# Side-chain replacements in a minibinder for a bacterial dehydratase

The target is a putative bacterial pterin-4-alpha-carbinolamine dehydratase.

Target sequence: MPALDPAEAGELALQVPLWTLAEGGKRIRREFTFRNFADALSFVNRVGELAEAEDHHPEIRFGWGHAEIELWTHKIGGLHENDFILAAKIDQL

Starting binder sequence: GKKLSKKEMKELMAEAFKKAMNGDEKYQKAFNQFMDMLMERYGRPPEFYRRWYPDDDDDDDDGDWSMEYAFEGFDSMSEEDMEEFLEMLERLQ

The two are predicted to dock like this:
Amino acid sequence: MPALDPAEAGELALQVPLWTLAEGGKRIRREFTFRNFADALSFVNRVGELAEAEDHHPEIRFGWGHAEIELWTHKIGGLHENDFILAAKIDQL
Amino acid sequence: GKKLSKKEMKELMAEAFKKAMNGDEKYQKAFNQFMDMLMERYGRPPEFYRRWYPDDDDDDDDGDWSMEYAFEGFDSMSEEDMEEFLEMLERLQ
């Protein structure tokens, strides 16, 4: 299964406009901000539960007041439709 | 008295973090208090990572999360701060 080409990825990115293309168009990324560590941890745990339910796992960096979620498909070294699907679901948390 | 090495304290903190990520309220409360204290004290509390690595060749279950926690903050943390966290955990028991 090939990675999306840049035009395909760009078109899907329009459907998740808060997410930024990164790593030369091979990943999508969004940063979230919170009041404190507790809210960031709670969010990260909810993302983790969603990732398990969808069997698709983002990379997450977080700390006091923030979380950064990065999505890509490891098998193909780039973006797949499922990355954008999970991004849209994360936006609804 | 007993003296835990820095390595032993990091291992206990990593185990506590895993419990907080798995939803344990006592461990979440302890981490929340500790991170708030570090933010107040230093202004730059540690950051945490949740990564998935598809090359993990454990038997079978390619769909499972294989999490690697990067605890850069714990590596830079003083032994005194680590001891304080472990004492917070005991008080919340």

Every structure and binding outcome here is computed rather than measured.

## Design 1: E47N and F48Q

Both replacements lie in the binder's first strand. E47 forms a salt bridge with target R61 and a hydrogen bond with target H66, while F48 packs against target F37 and F62. When you put them into the binder, predicted affinity falls sharply, and no reliable pose emerges. Losing the charge, the ring or both could be responsible.

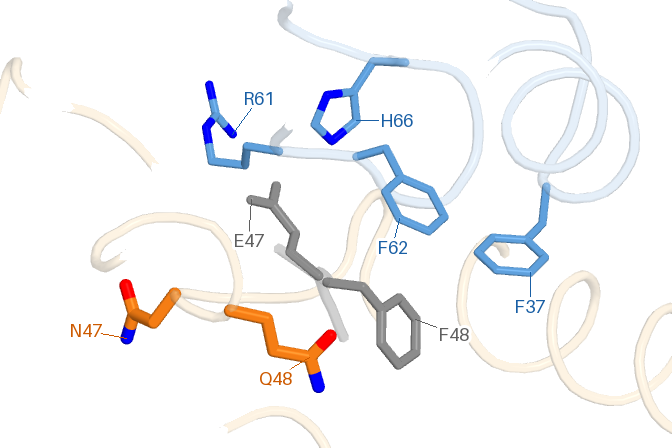
E47N and F48Q overlaid on the parent pose near target F37, R61, F62 and H66, with old side chains gray, new ones orange and target residues blue. Dashes in these pictures mark polar contacts in a single prediction; some don't hold up in repeat predictions, and the text doesn't count them.

## Design 2: M35R

M35, in the binder's second helix, rests against target F37. The model suggests that M35R greatly loosens binding, leaving the placement uncertain. A charged side chain probably suits this nonpolar contact poorly.

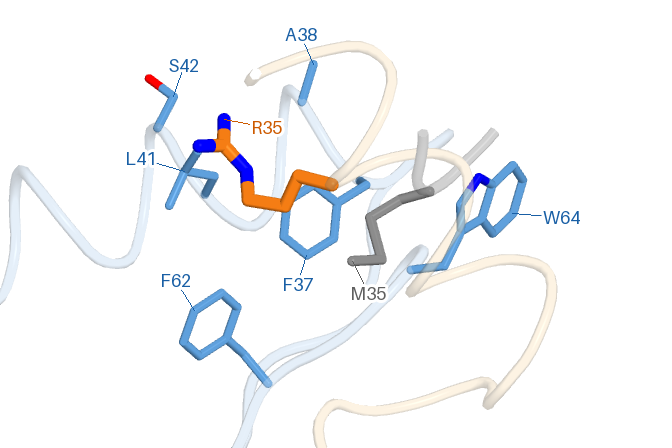
M35R overlaid on the parent pose near target F37, A38, L41 and W64.

## Design 3: M39V

One helical turn along, binder M39 contacts target W64. The binder bearing M39V is predicted to stick far worse than the parent sequence, and has no dependable pose. Valine may be too short to reach the tryptophan, and it is also less favorable in helices.

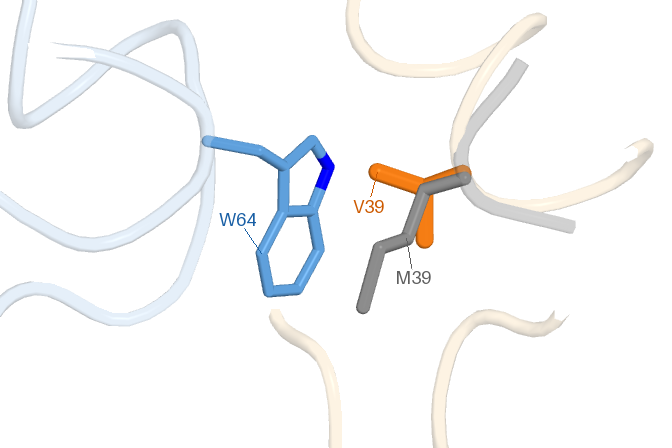
M39V overlaid on the parent pose beside target W64.

## Design 4: F31Y

F31, in the binder's second helix, only grazes target F37. Predicted binding with F31Y worsens. The binder docks differently, with its tyrosine against target A13 and L21. The added hydroxyl may be hard to accommodate in the original arrangement.

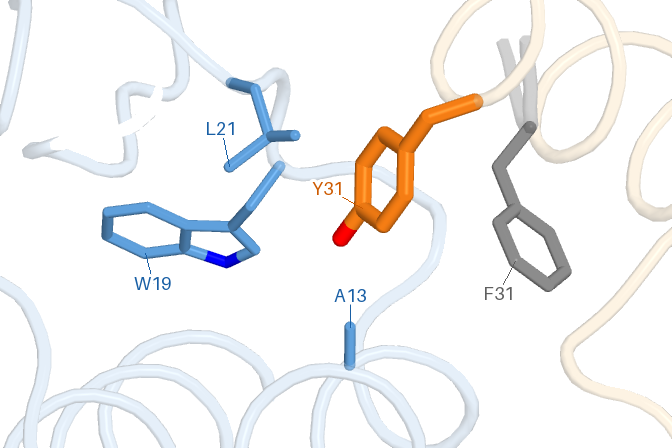
F31Y near target A13, W19 and L21, with the parent overlaid on the new pose.

## Design 5: M35I and F48L

Binder M35 and F48 both lie against target F37, and F48 also meets target F62. Computed binding after M35I and F48L is far worse than that of the parent sequence, with no trustworthy pose. Both new residues are hydrophobic, so shape probably matters, though neither replacement can be blamed alone.

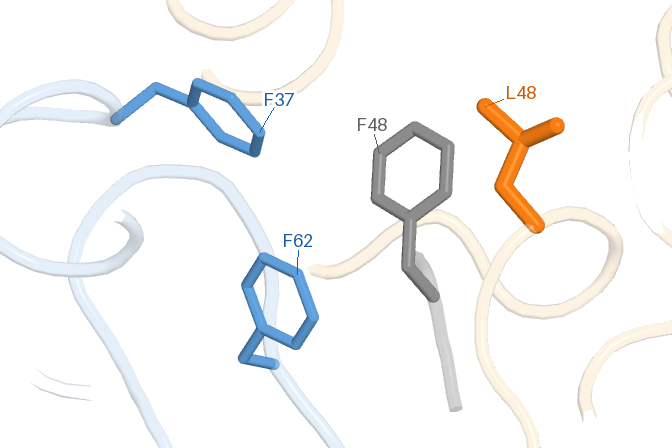
F48L overlaid on the parent pose near target F37 and F62.

## Design 6: P45I and R50N

Binder P45 sits in a loop against target W64. R50, in the binder's first strand, packs on target I60 and pairs with its backbone. Under P45I and R50N, predicted affinity goes down.

The isoleucine touches target F37 and W64. The asparagine keeps the pairing and adds hydrogen bonds to the backbone of target P58 and I60, but binder D36 loses its hydrogen bond to target W64. Added contacts need not outweigh a disturbance elsewhere.

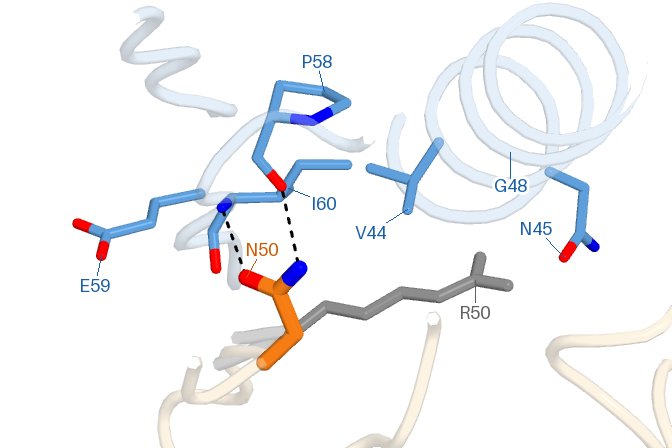
R50N among target V44, P58, E59 and I60.

## Design 7: N32R

N32, in the binder's second helix, packs against target A38. When you put N32R into the binder, predicted affinity falls steeply and the docking becomes unreliable. There may be too little room against the target's helix for a long, charged residue.

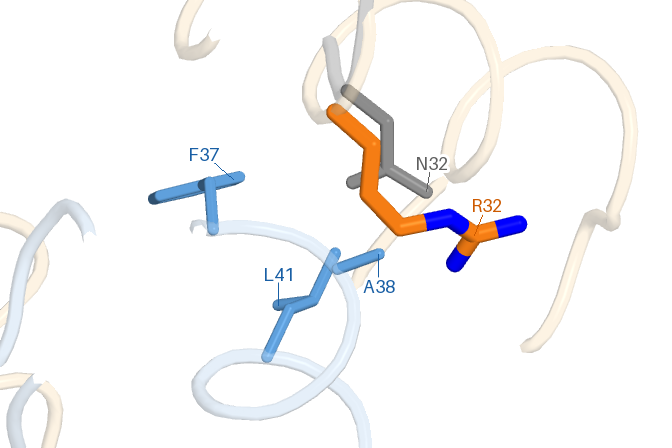
N32R overlaid on the parent pose near target F37, A38 and L41.

## Design 8: M35Y

This replacement puts a ring at binder M35, the neighbor of target F37. The model suggests that M35Y loosens binding greatly, and it offers no convincing pose. As with arginine and isoleucine, the new residue may fail to reproduce methionine's slender, nonpolar fit.

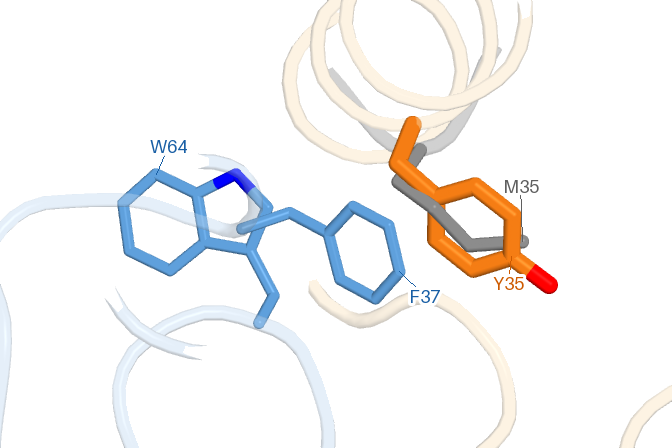
M35Y near target F37 and W64.

## Design 9: R50V

Binder R50 lies against target I60 and hydrogen-bonds to it through the backbone. The binder bearing R50V is predicted to stick better than the parent sequence, and R50V is carried forward.

Valine preserves the backbone pairing and packs against target F62. It favors strands and is nonpolar, so it plausibly suits this hydrophobic spot better than arginine or asparagine.

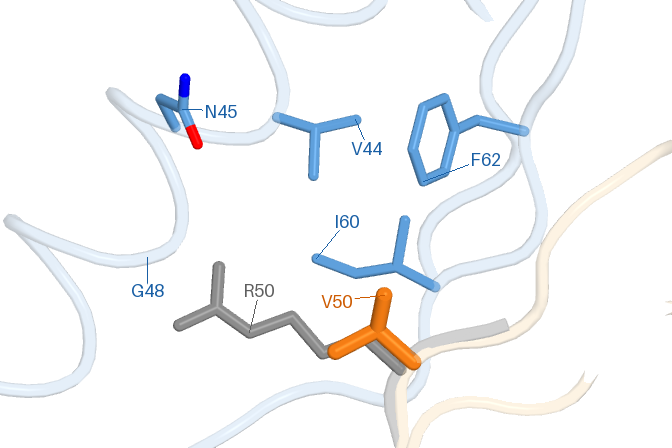
R50V among target V44, I60 and F62.

## Design 10: F48Q

Binder F48 contacts target F37 and F62 and pairs with the F62 backbone. Predicted binding with F48Q, this time alone, worsens. Glutamine keeps all these contacts, which suggests that a polar amide is a poor substitute for a phenyl ring between aromatic neighbors.

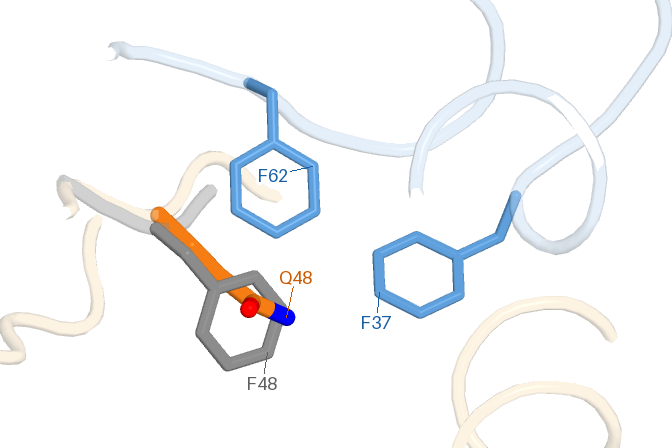
F48Q beside target F37 and F62.

## Design 11: F48E and D60T

Binder F48 packs on target F37 and F62, while D60, in a binder loop, only brushes target K75. Modeled binding after F48E and D60T is far worse than that of the parent sequence.

The pose shifts, leaving the glutamate scarcely in contact and the threonine without a steady partner. Binder V50 loses its backbone pairing, E47 loses its salt bridge, and R51 approaches the like-charged target R61. Charge at the aromatic patch is a likely cause, though D60T may contribute.

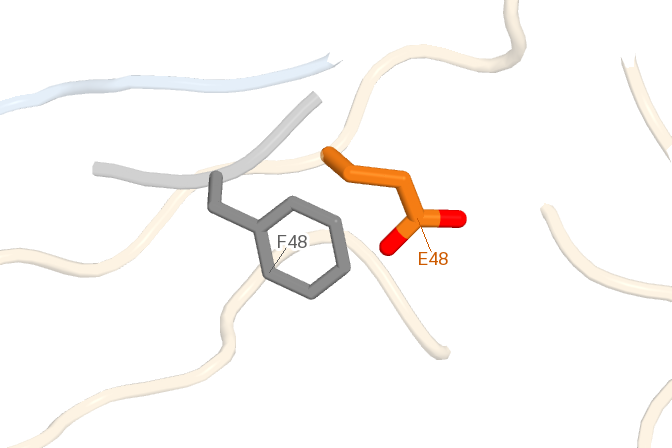
F48E with the parent overlaid on the new pose, and no target residue near enough to draw.

## Design 12: Y49H

Y49, in the binder's first strand, hydrogen-bonds to target E59 and lies against target R61. Under Y49H, predicted affinity holds roughly steady, and the parent sequence is retained. Histidine keeps both interactions, although binder E47 loses its salt bridge. Either polar ring appears adequate here.

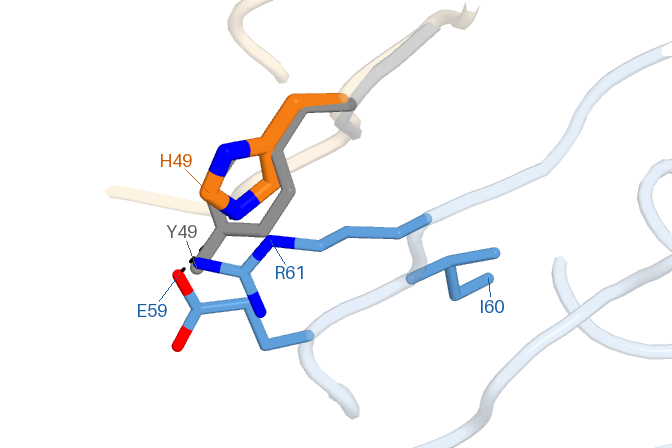
Y49H beside target E59, I60 and R61.

## Design 13: F17Y and F48V

F17, in the binder's first helix, shares target F62 with binder F48, which also touches target F37. When you put F17Y and F48V into the binder, predicted affinity falls sharply, with no credible pose. Losing the F48 ring fits the earlier pattern, but the tyrosine's role is unresolved.

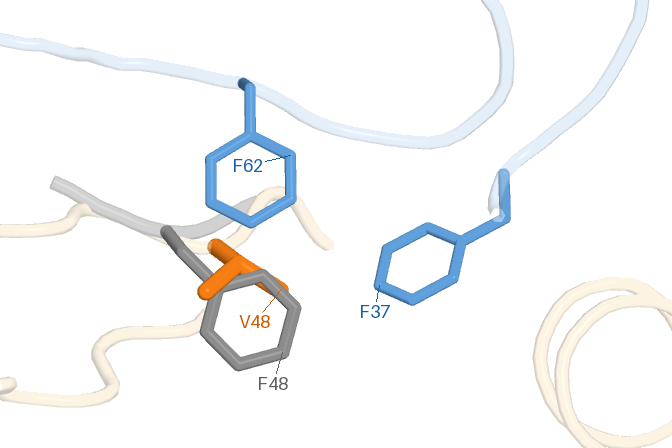
F48V near target F37 and F62.

## Design 14: N32A and W65F

Binder N32 meets target A38, and W65, in the binder's second strand, meets target H57. The modeled complex suggests that N32A and W65F leave binding about unchanged, so neither is kept. Alanine maintains the A38 contact, while phenylalanine finds no steady partner. Both could be neutral, or a gain could mask a loss.

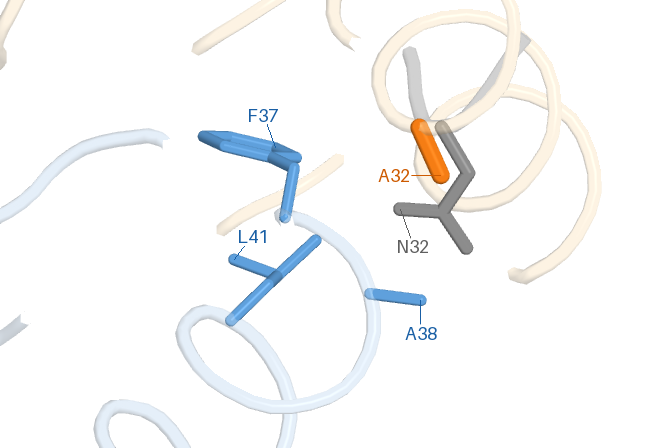
N32A facing target F37, A38 and L41.

## Design 15: F31L

Binder F31 makes only glancing contact with target F37. The binder bearing F31L is predicted to stick better than the parent sequence, and the replacement is kept.

Leucine packs properly against target F37. Binder M21 gains contact with target L41 and V50 with target I60, while F17 loses target F62. A smaller, flexible hydrophobe may let the helix settle better than phenylalanine or tyrosine does.

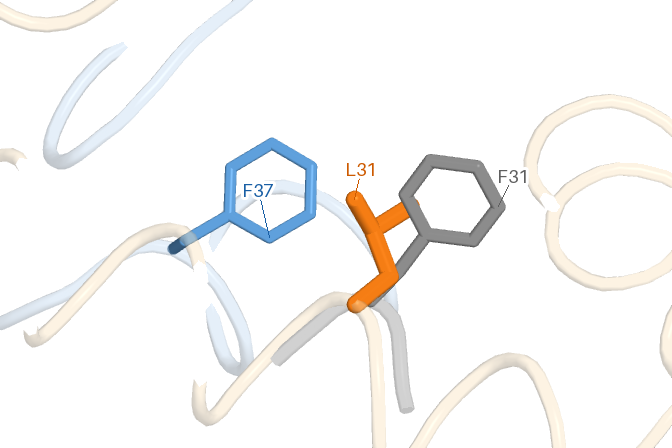
F31L beside target F37.

## Design 16: M35K

Binder M35 still rests on target F37. Predicted binding with M35K worsens greatly. Lysine lies against target W64 instead, and the binder's second helix loses its contacts with target A38 and L41 and its hydrogen bond to W64. Even an unbranched side chain seems unsuitable when it ends in a charge.

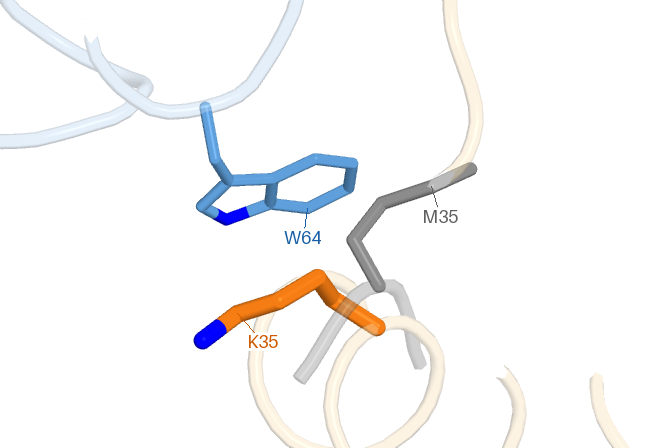
M35K near target W64, with the parent overlaid on the new pose.

## Design 17: N32A and M67V

Binder N32 touches target A38, whereas M67, in the binder's second strand, has no steady target partner. Predicted binding after N32A and M67V is better than that of the parent sequence, and both are carried forward.

Alanine keeps the A38 contact, and valine stays off the target. Binder F17 regains target F62, M21 shifts to target V44, and V50 loses its packing on target I60. Alanine may favor the helix and valine the strand, but the credit cannot be divided.

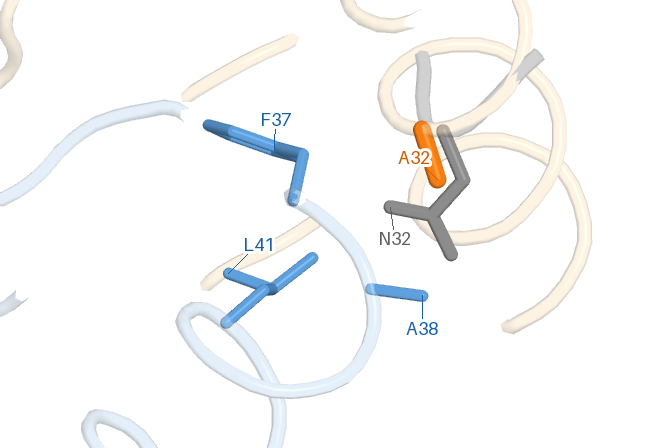
N32A opposite target F37, A38 and L41.

## Design 18: D64P

D64, in a binder loop, makes no lasting target contact. Under D64P, predicted affinity holds about steady, and the parent sequence stands. Proline makes no lasting contact either, which probably explains the tolerance.

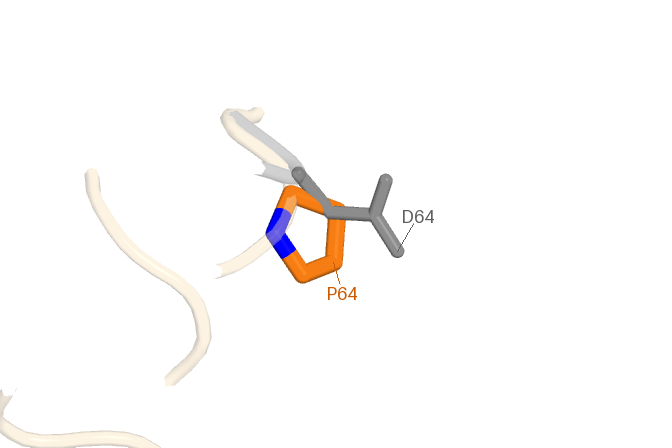
D64P, with no target residue near enough to draw.

## What the target wants from a binder

The best overall is design 17, carrying F31L, N32A, R50V and M67V. It is predicted to bind far better than the start, with a confidently modeled interface.

Final binder sequence: GKKLSKKEMKELMAEAFKKAMNGDEKYQKALAQFMDMLMERYGRPPEFYVRWYPDDDDDDDDGDWSVEYAFEGFDSMSEEDMEEFLEMLERLQ

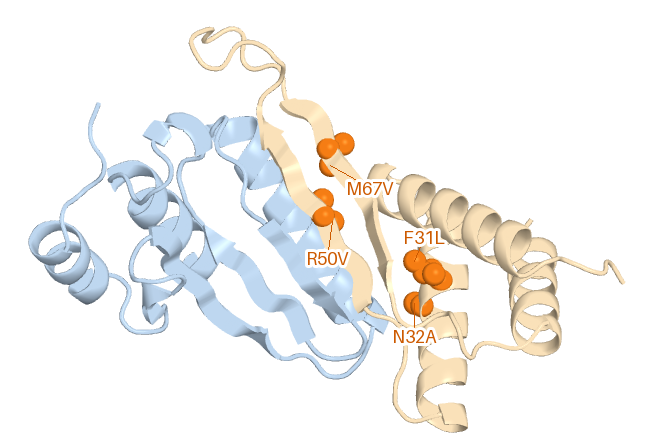
The final complex, with the target pale blue, the binder pale orange and side chains that differ from the start as orange spheres.

The predictions favor nonpolar cover for target F37, F62 and W64. Binder M35 and F48 are central, since every design replacing either fares worse. They are supported by methionine at binder position 39 and leucine at 31, while a small residue at 32 suits target A38.

They also favor a binder strand paired with the backbone of target I60 and F62, with valine at position 50 and tyrosine or histidine at 49. In the final model, binder E47 and R51 complement the charges of target R61 and E59, and binder D36 hydrogen-bonds to target W64, though none of these is tested alone.

The replacements to avoid, by these predictions, are charge or a bulky ring at binder position 35, polar residues at 48, valine at 39, tyrosine at 31 and arginine at 32.